# Redesigning a minibinder for a probable nicotinate-nucleotide adenylyltransferase

The target is a probable nicotinate-nucleotide adenylyltransferase from the Patescibacteria group.

Target sequence: MKIVLFGGAFDPPHLGHQHITQILLNQQIADEVWYVPTKEHPFSKSMSPVVHRLAMLKLIINNPRIKIEKYELEKGGISYSRDTLDYLSNKYPQHSFAWIIGSDNLPDFHKWGDSQGRDYQDLLDHYRFYVYPRKNFALKPLYKNMIPLEQMKEIEVSSTVVRQNVKQSQPITKLVDPLVKEYIHTHHLYVE

Starting binder: MKRKDLYKKYEDDPFMSFLLRLLDRYVENGQFEEALEKLQQHRSNISDEDFERIKFFVKIERSQ

The two are predicted to dock like this:
Amino acid sequence: MKIVLFGGAFDPPHLGHQHITQILLNQQIADEVWYVPTKEHPFSKSMSPVVHRLAMLKLIINNPRIKIEKYELEKGGISYSRDTLDYLSNKYPQHSFAWIIGSDNLPDFHKWGDSQGRDYQDLLDHYRFYVYPRKNFALKPLYKNMIPLEQMKEIEVSSTVVRQNVKQSQPITKLVDPLVKEYIHTHHLYVE
Amino acid sequence: MKRKDLYKKYEDDPFMSFLLRLLDRYVENGQFEEALEKLQQHRSNISDEDFERIKFFVKIERSQ
């Protein structure tokens, strides 16, 4: 099967994540989409406890073609997409794995590497990347083996905006799934 | 196992605790088909034993 890995903090998951996932499945780009929640954030900001991020991901999964892959949570340390792709490809030789990223990752993609010192060019020699358009970030630069999703509308929603709106008592009804909204309020997430 | 024992069993599981409260709210509001649909949607996150027990509780409440 063709599996597309969707990495992120999912803090919280939002309607943008769900829309991108639906496009990947409906356009048969992926047979399954696996959410890959990260343990560590690259910019040193606090993240909600893993148990809450996982709970919210479970609440939005309504299709057996969508799964949660916990490798990065269980491995510990810094997570590199190459290490996750290599691990999963060896564990599931019957599947082909690709990664999806937002266009906001493109300016710094040349800095991507792995735990063995292999660089972003080696990564793209071995694995396909899909790129979804994010508002204010052009679909550039595009490297070999990157496939832009040019046909979809730019993603405007972000977890940062959701968290800011909760902190400021602003509505999030159009930003997240209703059950995610209820979960956030029930557990008093993002109020600080 | 009683309903209250399920809450105790899952008191440290935020997903299951949330799901159980959601299902109880559907049942209290007479939304039995919504409760069963939501339970089925999360089938893979629930043990066979607990799934059948929760399903039974919803069906008993519906028949009253």
């Amino acid at each position: 099967m063709k599996i597309v890995l969707f990495g992120g903090a999912f803090d919280p998951p939002h309607l943008g994540h769900q829309h991108i996932t639906q496009i990947l499945l409906n356009q048969q780009i992926a047979d399954e989409v696996w959410y890959v929640p990260t343990k560590e954030h690259p910019f040193s900001k606090s993240m909600s406890p893993v148990v809450h991020r996982l709970a919210m991901l479970k609440l939005i999964i309504n299709n057996p073609r969508i799964k949660i892959e916990k490798y990065e949570l269980e491995k510990g340390g810094i997570s590199y997409s190459r290490d996750t792709l290599d691990y999963l490809s060896n564990k599931y030789p019957q599947h082909s794995f690709a990664w999806i990223i937002g266009s906001d990752n493109l300016p710094d993609f040349h800095k991507w590497g792995d735990s063995q010192g292999r660089d972003y060019q080696d990564l793209l020699d071995h694995y396909r990347f899909y790129v979804y358009p994010r508002k204010n970030f052009a679909l550039k630069p595009l490297y070999k083996n990157m496939i832009p999703l040019e046909q979809m509308k730019e993603i405007e929603v972000s977890s940062t905006v959701v968290r800011q709106n909760v902190k400021q008592s602003q509505p999030i009804t159009k930003l997240v799934d209703p059950l995610v909204k209820e979960y956030i309020h029930t557990h008093h997430l993002y109020v600080e | 196992m009683k309903r209250k024992d399920l809450y105790k069993k899952y008191e440290d599981d935020p997903f299951m605790s949330f799901l159980l409260r959601l299902l109880d709210r559907y049942v209290e509001n007479g939304q039995f088909e919504e409760a069963l649909e939501k339970l089925q949607q999360h089938r893979s996150n629930i043990s066979d034993e607990d799934f059948e027990r929760i399903k039974f509780f919803v069906k008993i409440e519906r028949s009253q």

Every structure and binding outcome here is predicted by computation, not measured.

## Candidate 1

Q: After K4E, how well is the binder predicted to bind?

A: About as well as before. Neither side chain keeps contact with the target from the binder's first helix. The starting design remains the template, the design each new candidate builds on.

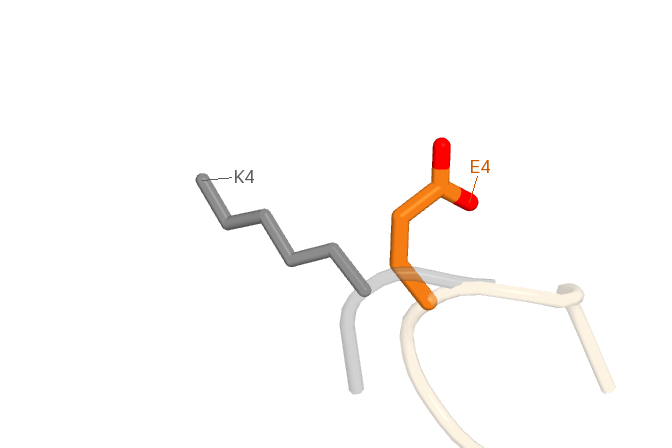
K4E, old side chain gray and new orange; target residues, blue elsewhere, are too distant to draw. These views use one predicted model apiece and draw its polar contacts as dashes; some don't hold up in repeat predictions, and the text doesn't count them.

## Candidate 2

Q: Is F15A a predicted upgrade or downgrade?

A: A large downgrade. F15, in the binder's second helix, rests against target A55, K58 and L59. With alanine, the binder cannot be placed reliably, probably because a methyl group leaves this largely nonpolar patch uncovered.

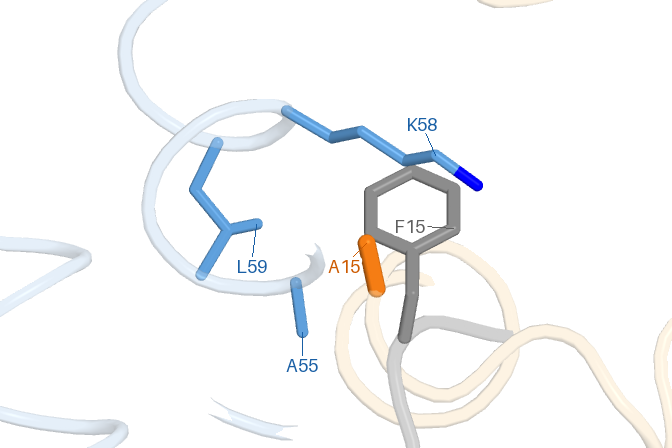
F15A beside target A55, K58 and L59.

## Candidate 3

Q: Does F15L/R21G/H42D cost any predicted binding?

A: Yes, binding weakens, and the binder's placement becomes uncertain. Binder F15 and H42 both touch target L59, while R21 has no lasting contact. A lost ring, a helix-loosening glycine or a new charge near leucine could each contribute.

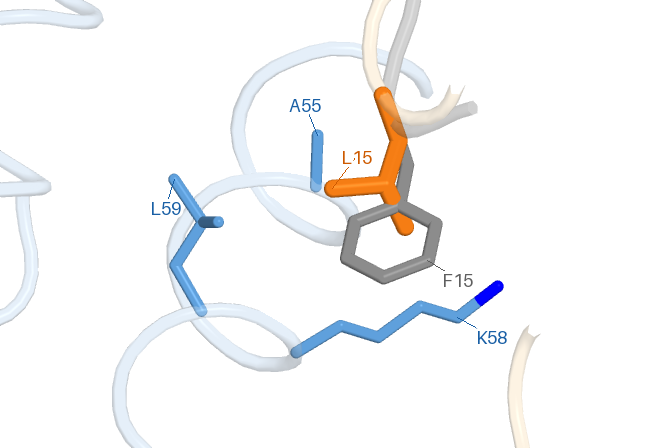
F15L beside target A55, K58 and L59.

## Candidate 4

Q: What happens to predicted affinity with F15M?

A: It falls sharply, and no dependable binding arrangement emerges. Methionine is hydrophobic but flexible, so target A55, K58 and L59 seem to need the broad, rigid face of phenylalanine.

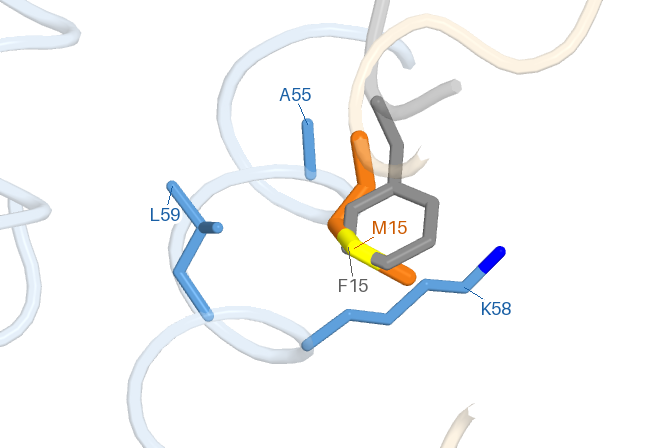
F15M beside target A55, K58 and L59.

## Candidate 5

Q: Could you tell me whether F18V/L22F/R25E improves predicted affinity?

A: No, it holds roughly steady. In the binder's second helix, V18 still meets target L59, E182 and Y183, and F22 still meets L179. R25E replaces a salt bridge to target E182 with neighbouring like charges.

Binder P14 and Q41 lose target H52 and N62 respectively, while binder N45 gains a hydrogen bond to target K58's backbone. Gains and losses may cancel. The template stays.

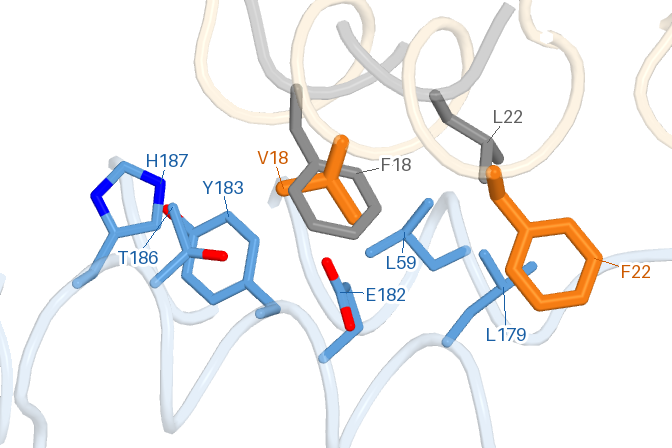
F18V/L22F with target L59, L179, E182, Y183, T186 and H187.

## Candidate 6

Q: Does N45M leave the target more firmly bound in the model?

A: Yes, much more firmly. In the binder's third helix, N45 touches target K58; methionine also reaches target I61. Its longer, nonpolar chain plausibly suits both isoleucine and the hydrocarbon stem of lysine. Binder H42 also gains a hydrogen bond to target L59's backbone. This becomes the template.

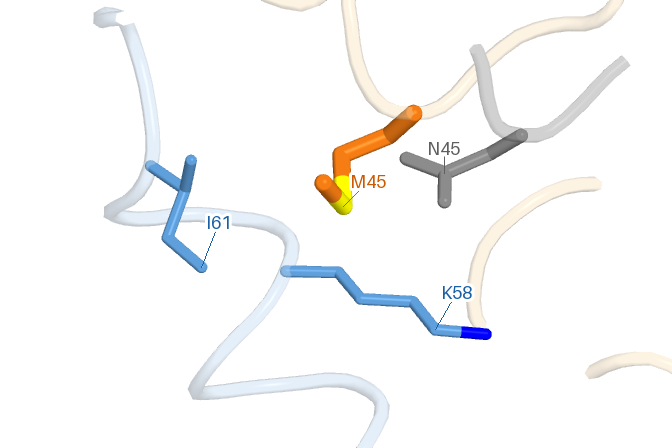
N45M beside target K58 and I61.

## Candidate 7

Q: After Q41K, how well is the binder expected to bind?

A: Far better. Binder Q41, a turn from M45, only grazes the target's loop at I61 and N62, whereas lysine settles against N62. Its extra reach may help, though no new salt bridge explains the gain. Q41K joins the template.

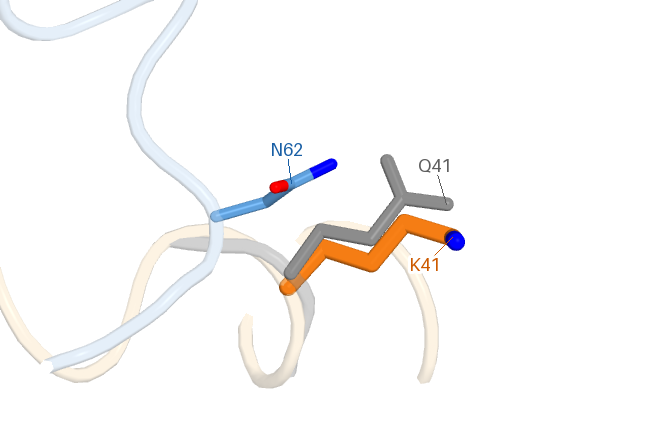
Q41K beside target N62.

## Candidate 8

Q: Does M45E upgrade or downgrade predicted binding?

A: It is a large downgrade. Methionine lies against target K58 and I61; with glutamate, the model finds no convincing fit. Pairing with K58 might look attractive, but burying a charge beside I61 probably costs more.

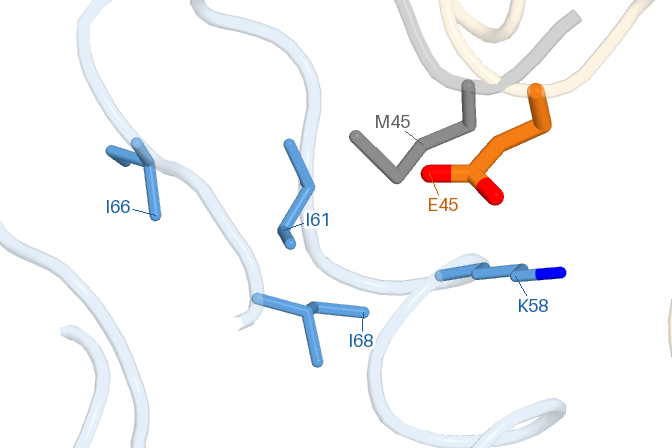
M45E, laid onto the template's pose, with target K58, I61, I66 and I68.

## Candidate 9

Q: Does L22V/E28Q/E61K carry a cost in predicted binding?

A: No, it gains binding. Valine keeps leucine's contact with target L179, and binder positions 28 and 61 stay clear of the target. A smaller side chain or a more positive binder might help, but no single change can be credited. All three enter the template.

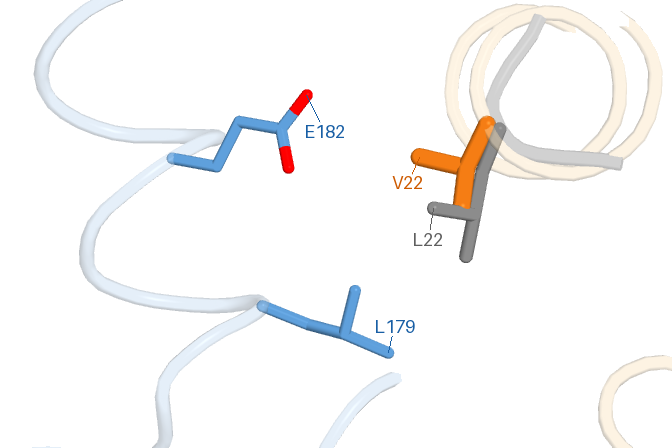
L22V beside target L179 and E182.

## Candidate 10

Q: Where does predicted affinity go with K38L?

A: Steeply down. K38, in the binder's third helix, has no persistent target contact in this template. Leucine reaches target L179, and binder K41 gains a salt bridge to target D177, but binder S44 loses target P64. The helix may shift unfavorably, although these contacts hardly explain so large a drop.

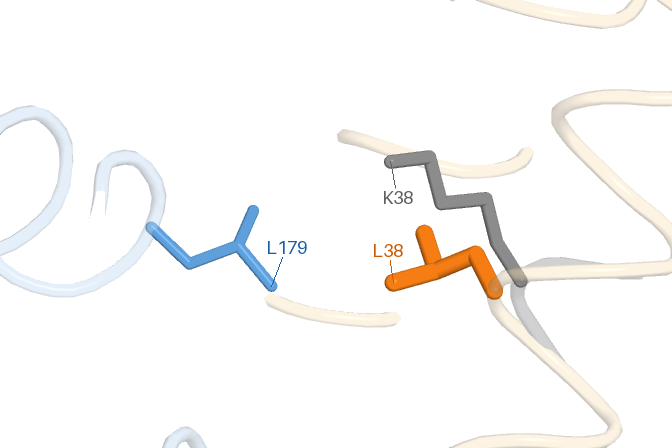
K38L beside target L179.

## Candidate 11

Q: Would you expect Y7R/E11K/S63A to improve affinity?

A: No, predicted affinity drops. These positions, in the binder's first helix, the following loop and the last helix, stay off the target before and after. Contacts offer no explanation.

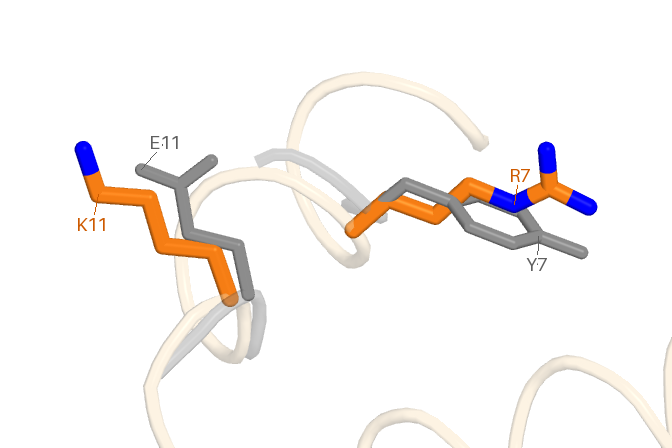
Y7R/E11K, with no target residue near enough to draw.

## Candidate 12

Q: Is the target held more firmly in the model with L20F?

A: No, about as firmly. Although position 20 lies in the binder's second helix, neither leucine nor phenylalanine engages the target. The template keeps leucine.

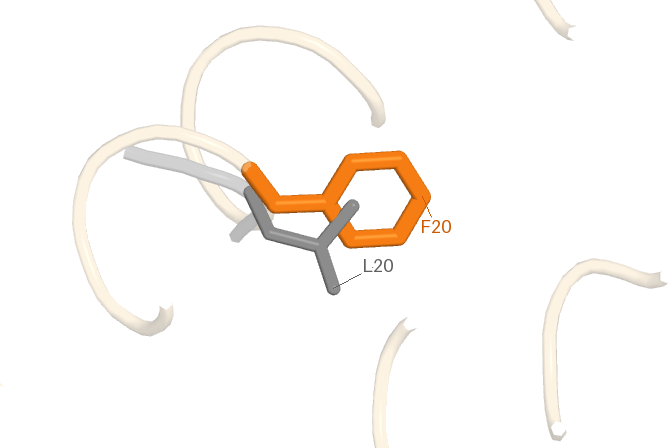
L20F, with no target residue close enough to show.

## Candidate 13

Q: How well should the binder bind after P14A/R25K/M45Q?

A: Less well, by prediction. Binder P14 rests on target V51, whereas alanine only brushes V51, A55 and Y183. Binder K25 preserves the salt bridge to target E182, and Q45 still meets target K58 and I61, but binder F18 loses target L179. Looser packing and a more polar position 45 may share the blame.

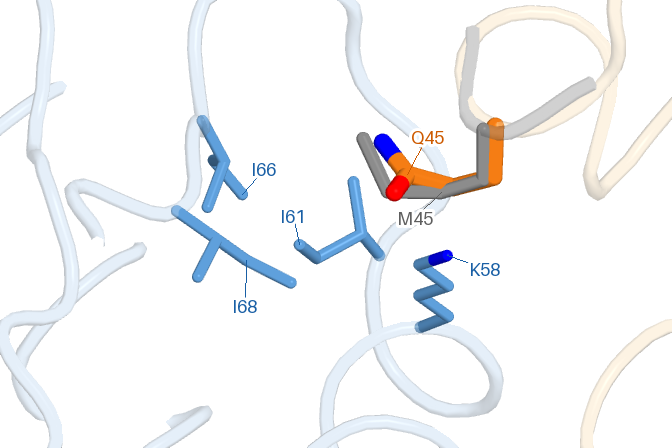
M45Q with target K58, I61, I66 and I68.

## Candidate 14

Q: For predicted binding, is I46V a step up or down?

A: Neither; it is a sideways move. It trims a binder loop residue next to M45, and neither version holds a target contact. The template is unchanged.

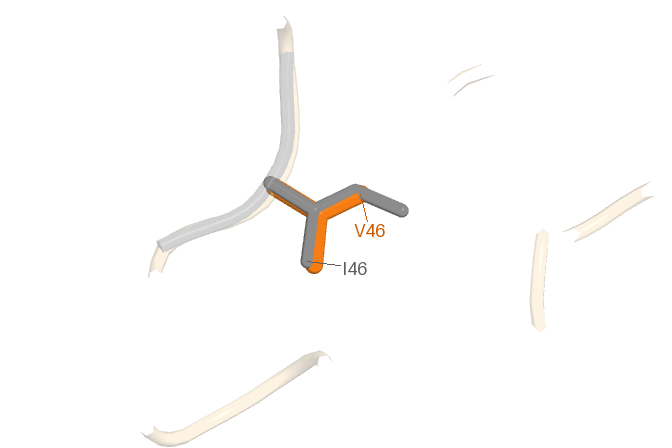
I46V, with no target residue within drawing range.

## Candidate 15

Q: Is any predicted binding lost with F15N/F18A/V22L?

A: Yes, a great deal, and the binding position becomes unclear. The template's F15 covers target A55, K58 and L59; its F18 spans L59, L179, E182 and Y183; its V22 meets L179. Removing both rings probably strips the interface of its hydrophobic center.

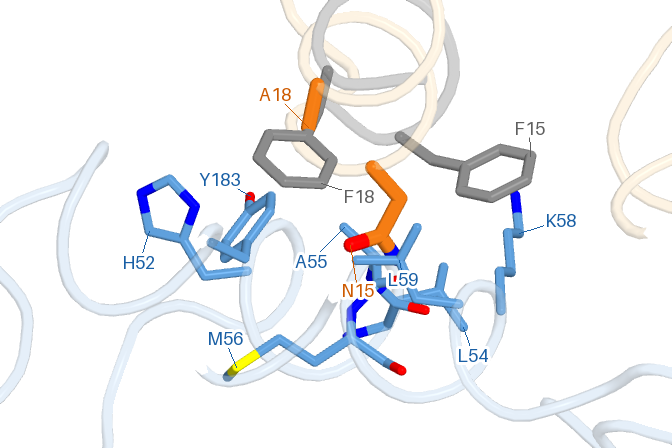
F15N/F18A, laid onto the template's pose, with target H52, L54, A55, M56, K58, L59 and Y183.

## Candidate 16

Q: How does predicted affinity respond to F15Y/F18S/M45D?

A: It plunges, leaving no trustworthy complex. Nonpolar side chains around target L59 and I61 all become more polar. Tyrosine keeps a ring, but with serine and aspartate arriving too, it cannot be judged alone.

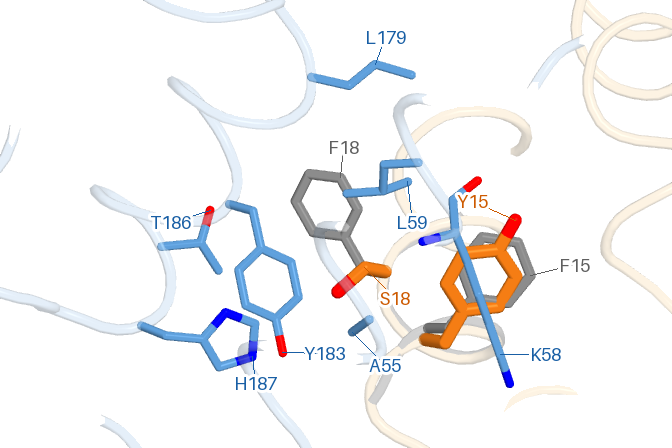
F15Y/F18S, laid onto the template's pose, with target A55, K58, L59, L179, Y183, T186 and H187.

## Candidate 17

Q: Can you say whether M16L improves predicted affinity?

A: It stays about level. Despite neighbouring binder F15, neither methionine nor leucine maintains contact with the target. The change is not carried forward.

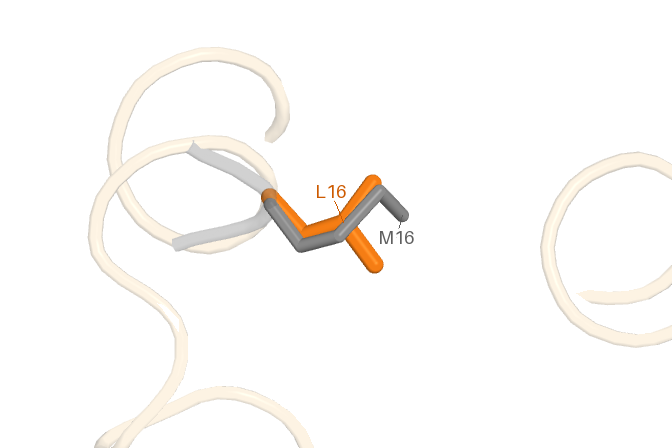
M16L, with no target residue near enough to appear.

## Candidate 18

Q: Is the modelled grip on the target firmer with F15A/F18M/V22R?

A: No, far weaker, and the binder has no reliable placement. Both rings beside target L59 disappear, and a charge replaces the valine that touches target L179. F15A alone causes a large loss in candidate 2, so it may suffice here.

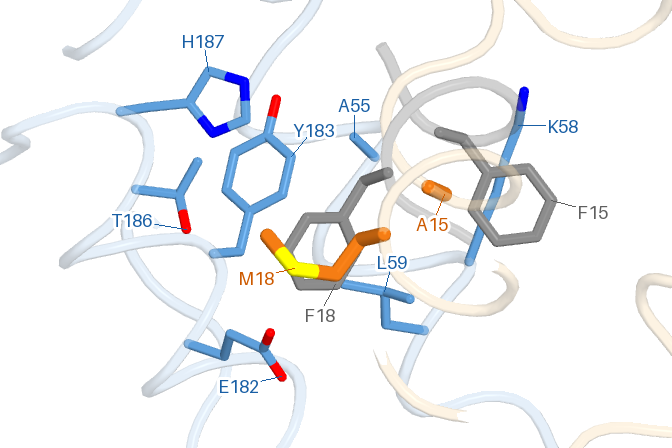
F15A/F18M with target A55, K58, L59, E182, Y183, T186 and H187.

## What this target favors

The best design is candidate 9, carrying L22V/E28Q/Q41K/N45M/E61K. It is predicted to bind far better than the start, with a confidently modelled interface.

Final binder: MKRKDLYKKYEDDPFMSFLLRVLDRYVQNGQFEEALEKLQKHRSMISDEDFERIKFFVKIKRSQ

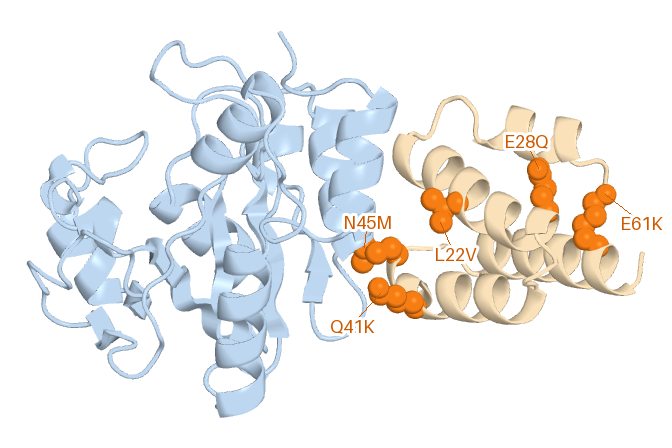
The final complex, target pale blue and binder pale orange, with side chains that differ from the start as orange spheres.

On the binder's second helix, the predictions favor phenylalanine at 15, against target A55, K58 and L59; every candidate replacing it fares worse. Nonpolar side chains appear to suit 18 and 22, near target L59, L179 and Y183, with some latitude in size. Binder P14 covers target V51, and R25 pairs with target E182, though that salt bridge may be dispensable.

On the third helix, they favor methionine at 45, against target K58 and I61, and lysine at 41, against target N62. Binder H42 hydrogen-bonds to target L59's backbone, and S44 meets target P64.

They argue against replacing F15, placing an acid at 45 or putting leucine at 38. Single changes away from the interface make little predicted difference, but combined ones can help or hurt without any visible contact.